The target was arsenate reductase from Actinomycetota, possibly a single domain of it.

Target sequence: MGIEVDVVLYMKEPPDGELLTRIIKGLEDPVEDLVRKDSKFKKMELVADDYVGNIKAVVELLSNQKALLQRPLVVKGKIDGSGSLKAIIGRPKDRIVDFIKS

Starting nanobody, numbered sequentially along its chain: QVQLQESGGGLVQAGGSLRLSCAASGSNSINFLTGWYRQAPGKQRELLASIFLNGYADYADSVKDRFTISRDNAKNTVYLQINSLKPEDTAVYYCNSLFRSLSGRFYEYWGQGTQVTVSS

All structures and binding effects described here, however plausible, were computed rather than measured.

The first step, L33E, brought a large predicted loss of binding. The binder's L33, in CDR1, had rested against target K93 and I96, and the variant could not be placed reliably. Although a lysine was nearby, the site probably needed a nonpolar group to cover the isoleucine and the lysine's hydrocarbon stem.

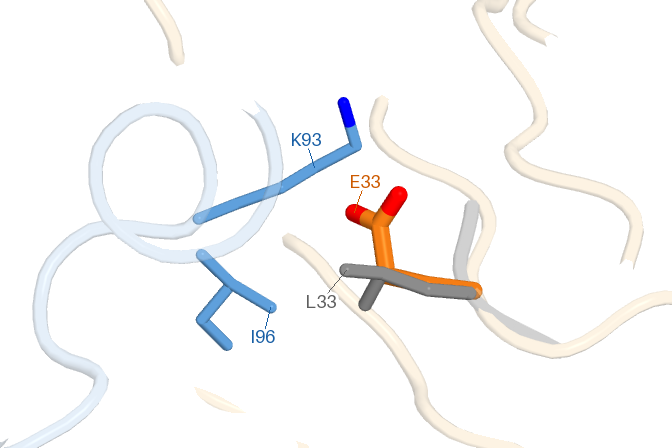
L33E is overlaid on the earlier pose near target K93 and I96, with the old side chain gray, the new one orange and target residues blue. These views use one predicted model apiece and draw its polar contacts as dashes; only those that persist from model to model count as bonds in the text.

R105M, in CDR3, was evaluated next, and the computed effect was neutral. Arginine had hydrogen-bonded to the backbone of target G2, lain against I3 and E4, and formed a salt bridge with E4. Methionine touched only G2, suggesting that those polar contacts contributed little overall. The starting design remained the incumbent.

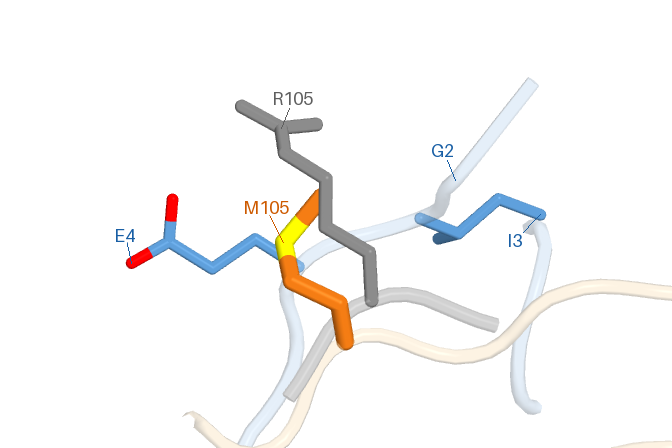
R105M is shown beside target G2, I3 and E4.

Between the incumbent and the F99L variant, neither was predicted to bind better. This CDR3 position made no lasting target contact with either side chain, and the swap was dropped.

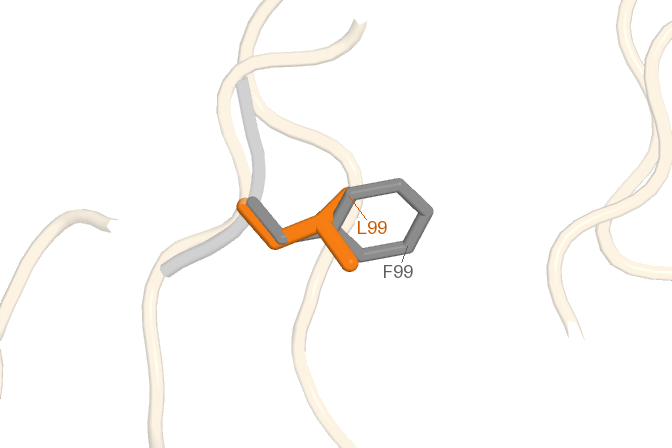
F99L is shown with no target residue near enough to draw.

Under F52I+D58E, in CDR2, predicted affinity went down. The binder's F52 had covered a nonpolar patch of target L9, M11, P72 and I96, while D58 paired with target R91. The variant had no dependable pose. Either isoleucine's early branching or glutamate's extra length could have spoiled the fit.

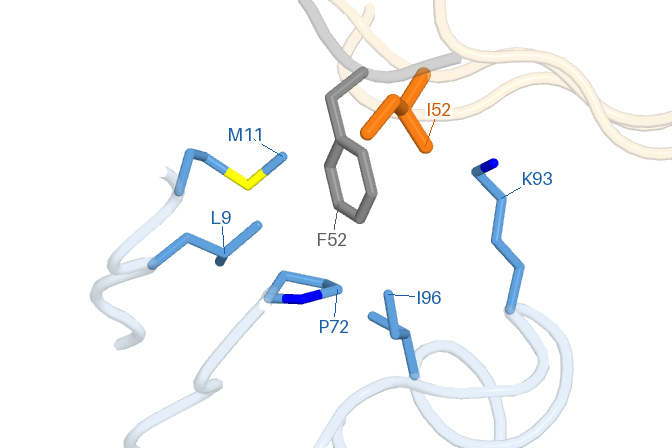
F52I is shown among target L9, M11, P72, K93 and I96.

With N28T+S29F+N54D+L102R in place, the binder roughly matched the incumbent in the model. Binder positions 28, 29 and 102 lacked stable contacts before and after, and position 54 only grazed target M11. Their peripheral placement probably explained the tolerance, and none of the swaps was kept.

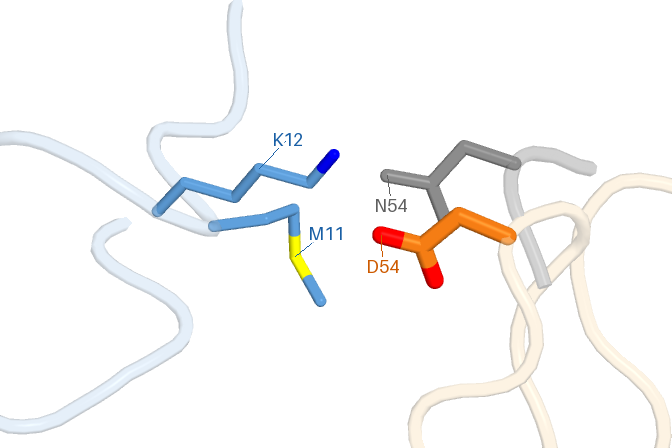
N54D is shown near target M11 and K12.

S50G+D58P+R100K+S103R left a weaker predicted binder, with no reliable pose. In CDR2, S50 had lain against target K93 and D58 had paired with R91. In CDR3, R100 had brushed target V5 and V7, and S103 had brushed E4. Glycine and proline may have disturbed the CDR2 backbone, but no single swap could be blamed.

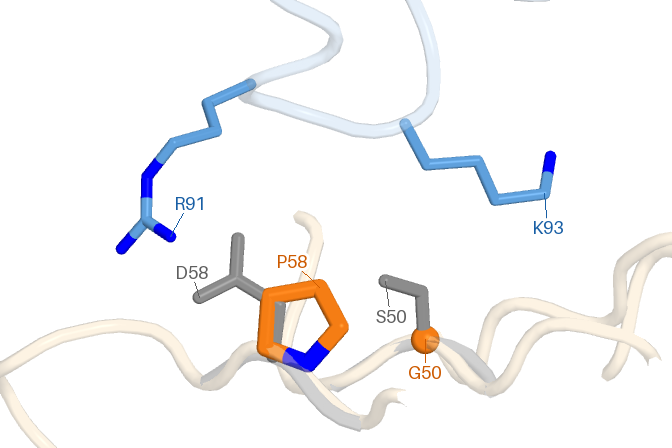
D58P and S50G are overlaid on the earlier pose beside target R91 and K93.

The computed outcome of L33F+N96V+R100K+R105S was a loss, and the complex could not be modelled with confidence. Valine could not supply the hydrogen bond from binder N96 to target K93, and phenylalanine added bulk against K93 and I96. Both were plausible causes, though the shortened side chains at binder positions 100 and 105, along the target's N-terminal stretch, may also have mattered.

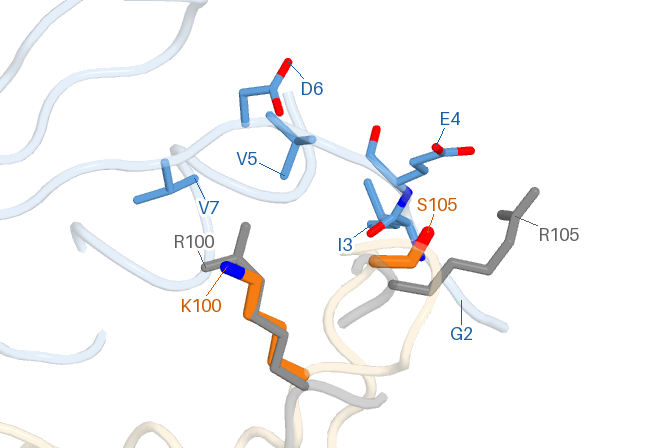
R100K and R105S are overlaid on the earlier pose along target G2 through V7.

For L98F, the prediction was strongly unfavorable. This CDR3 leucine had only skimmed target I100, yet the variant lost any dependable pose. So light a contact did not explain the result, although the larger ring may have crowded the target helix or the binder's own loop.

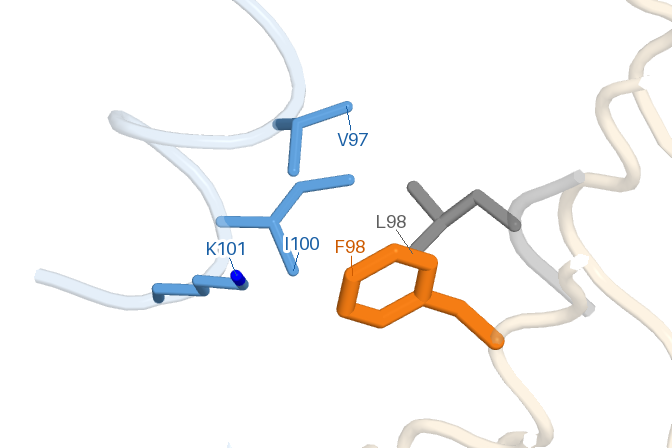
L98F is shown near target V97, I100 and K101.

Of the incumbent and the N31D variant, the better predicted binder was the variant, which became the new incumbent. Neither residue at this CDR1 position held a steady contact with the target. The added negative charge may have acted indirectly, but no direct contact accounted for the gain.

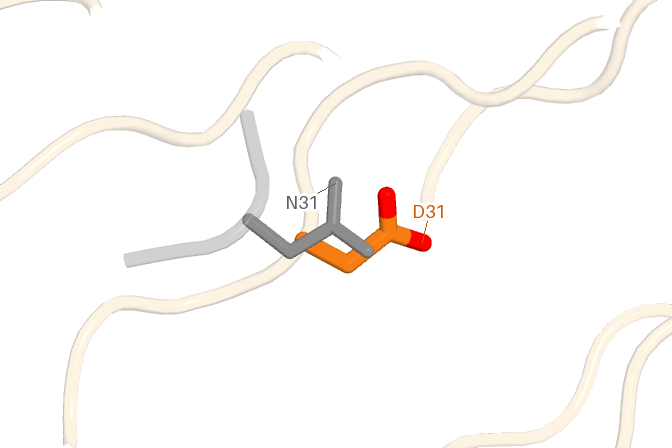
N31D is shown with no target residue within drawing range.

Under L33F+F52L+R100I+E108Y, predicted affinity fell sharply and no trustworthy pose emerged. The first two swaps reshaped the binder's cover over target I96 and its neighbors. The others removed the charged side chains of R100, which in the incumbent hydrogen-bonded to the backbone of target V7, and E108, which formed a salt bridge with target K101. L33F had now appeared in two losing sets, though never alone.

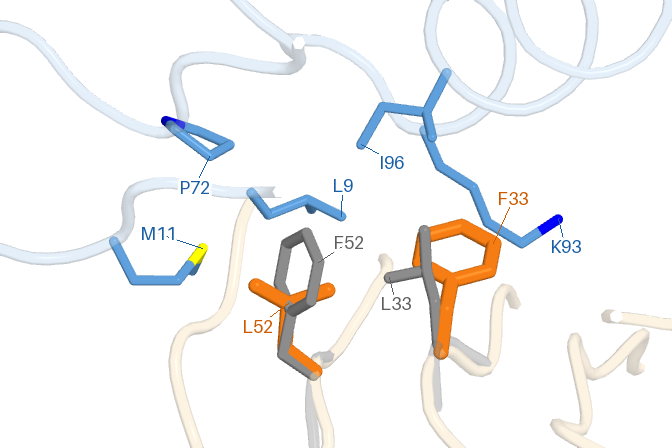
F52L and L33F are overlaid on the earlier pose among target L9, M11, P72, K93 and I96.

With G55E+Y56F in CDR2, the binder outperformed the incumbent in the model, and both swaps were carried forward. Position 55 made no steady contact before or after. Y56 had lain on target M11 and P72 and hydrogen-bonded to R91, whereas F56 gave up that bond and packed against M11, R71, P72 and R91. Broader packing may have helped, but this step could not separate the two swaps.

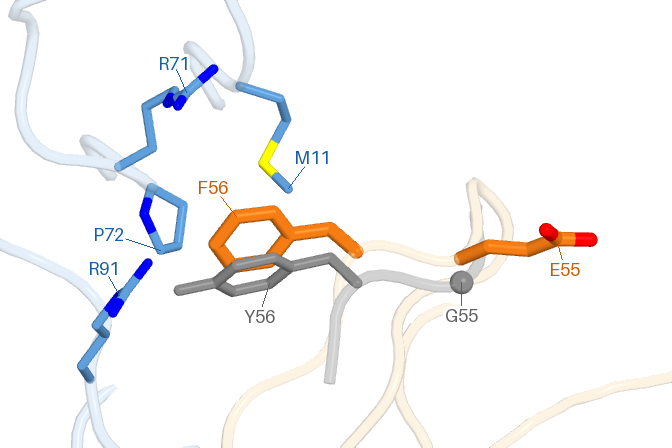
Y56F and G55E are shown with target M11, R71, P72 and R91.

N54D+S103G left a much weaker predicted binder. Position 54 lost its faint touch on target M11, and binder F52 also lost contact with that residue. Position 103 had no steady contact either way. N54D had been tolerated in an earlier set, but it now sat beside the binder's E55, so charge repulsion may have shifted CDR2. Alternatively, glycine may have loosened CDR3.

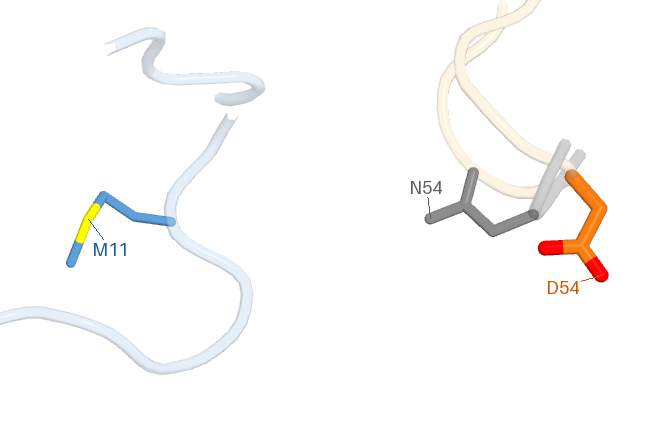
N54D is shown near target M11.

The modelled outcome of F106T+Y107L, in CDR3, was a large loss. F106 had made a backbone-to-backbone hydrogen bond with target I3 and packed on V5, V7 and I100, but threonine kept only I100. Y107 had covered target M1 and G2, whereas leucine made no lasting contact. Binder R100 and R105 also lost their hydrogen bonds to the target backbone, and F56 left target M11. The aromatic pair apparently helped hold the loop against the target's N-terminus.

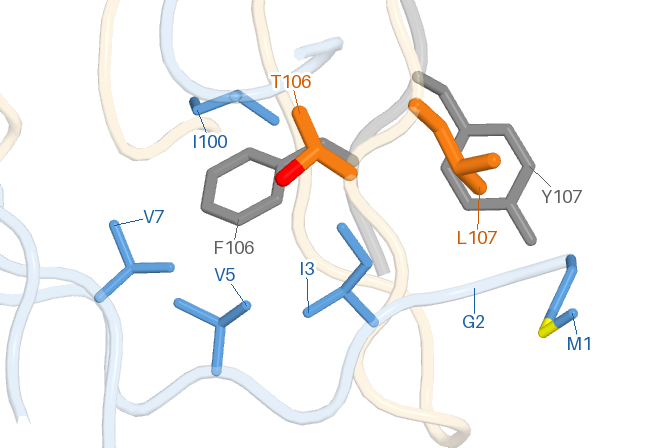
F106T and Y107L are shown with target M1, G2, I3, V5, V7 and I100.

The computed verdict on S50Q+D58W+G104M+F106L was strongly unfavorable, with no reliable pose. Larger side chains replaced binder S50 against target K93, D58 against R91, and G104 near I3 and V5. The salt bridge from position 58 became impossible and the ring at 106 was gone, so crowding and lost contacts were both possible causes.

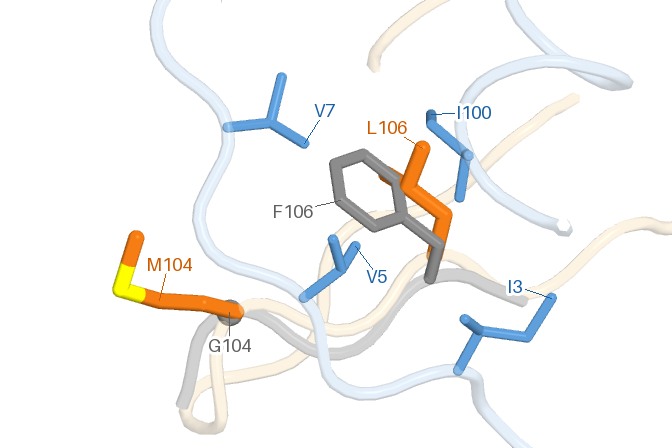
F106L and G104M are overlaid on the earlier pose beside target I3, V5, V7 and I100.

Between the incumbent and the F52N+F106L variant, the incumbent was by far the better predicted binder. The variant adopted a different pose, with N52 hydrogen-bonded to the backbone of target K25 and L106 just reaching target S102. Neither retained its nonpolar patch, centered on target L9 and V5 respectively, suggesting that one or both swaps had undermined the original arrangement.

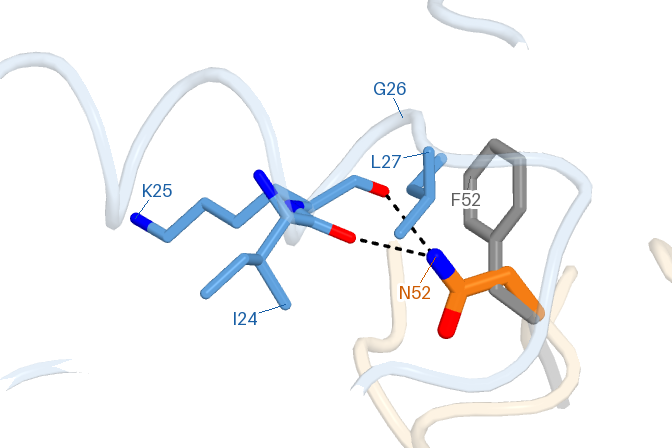
F52N is shown near target I24, K25, G26 and L27, with the old binder overlaid on the new pose.

Under the reversal F56Y, predicted affinity went down. Tyrosine still packed on target M11, R71 and P72, and it exchanged packing on R91 for hydrogen bonds to R91 and the R71 backbone. This lone swap showed that phenylalanine was favored, at least beside binder E55. The hydroxyl's bonds perhaps did not repay the cost of removing its surrounding water.

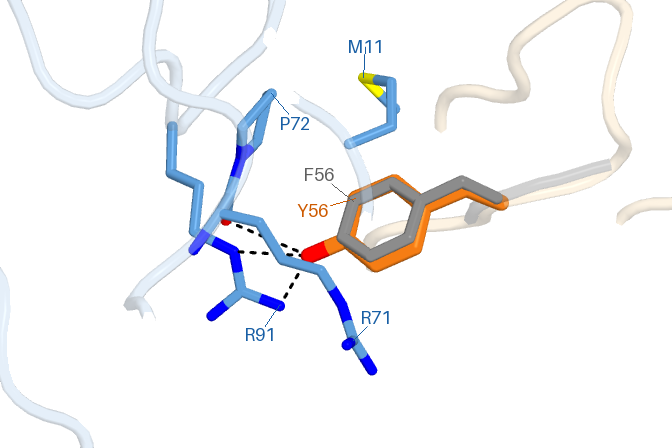
F56Y is shown among target M11, R71, P72 and R91.

With F32S+D58P, the binder fell far short of the incumbent in the model and could not be placed confidently. In CDR1, serine removed the ring that had rested on target L9. In CDR2, proline removed the charge paired with target R91 and constrained the backbone. Either could have caused the decline.

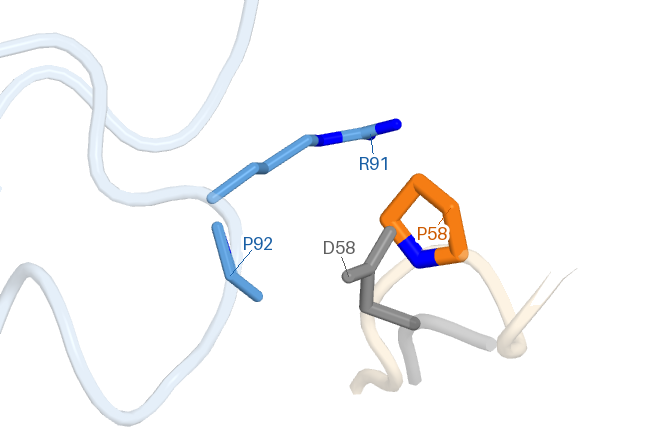
D58P is overlaid on the earlier pose beside target R91 and P92.

T34S+F52L+R105K+E108D left a stronger predicted binder, and all four swaps were kept. S34, like threonine, only brushed target K93. L52 retained target L9, M11 and P72 but not I96. K105 still lay along target G2, I3 and E4 without arginine's polar bonds, and D108 kept the salt bridge to target K101 while also packing against it. Elsewhere, binder F32 gained contact with target I100 and binder L53 with target L9, while D58 lost its salt bridge. The smaller side chains may have let the surfaces settle together, though none could be credited individually.

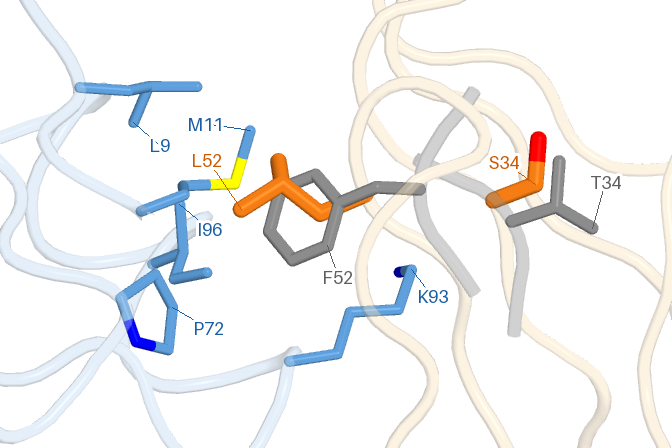
F52L and T34S are shown with target L9, M11, P72, K93 and I96.

This variant, carrying N31D+T34S+F52L+G55E+Y56F+R105K+E108D, was the best overall. It was predicted to bind far better than the starting design, with moderate confidence in the modelled interface.

Final sequence: QVQLQESGGGLVQAGGSLRLSCAASGSNSIDFLSGWYRQAPGKQRELLASILLNEFADYADSVKDRFTISRDNAKNTVYLQINSLKPEDTAVYYCNSLFRSLSGKFYDYWGQGTQVTVSS

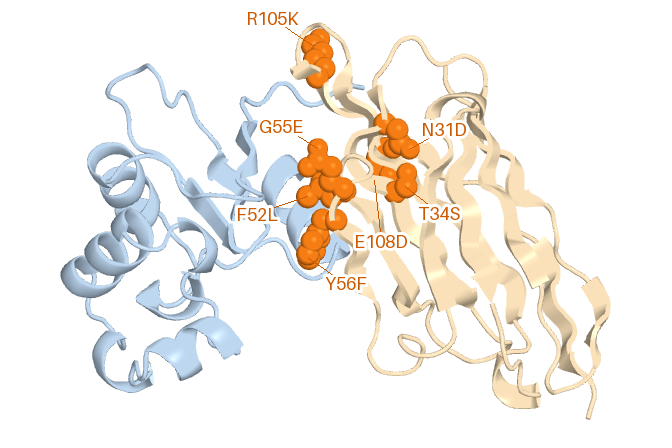
The whole final complex is shown with the target pale blue, the binder pale orange and the side chains that differ from the start as orange spheres.

The predictions favored nonpolar cover for this target's hydrophobic surface. That meant binder F32 on target L9 and I100, L33 on K93 and I96, leucine or phenylalanine at 52 on L9, M11 and P72, and phenylalanine rather than tyrosine at 56 against R71, P72 and R91. They also favored keeping the binder's aromatic pair, F106 and Y107, along the target's N-terminus.

The best design surrounded this packing with polar contacts: binder Y37 and N96 to target K93, Y37 to D94, R100 to the V7 backbone, and an acid at 108 to K101. Most were never tested alone, and the salt bridges from binder positions 58 and 105 appeared dispensable. Aspartate was favored at binder position 31 despite its lack of contact.

The clearest swaps to avoid were glutamate at 33 and phenylalanine at 98. Combinations that removed the ring at 32 or 106, made 52 polar, put proline at 58, or paired D54 with G103 were also predicted to weaken binding.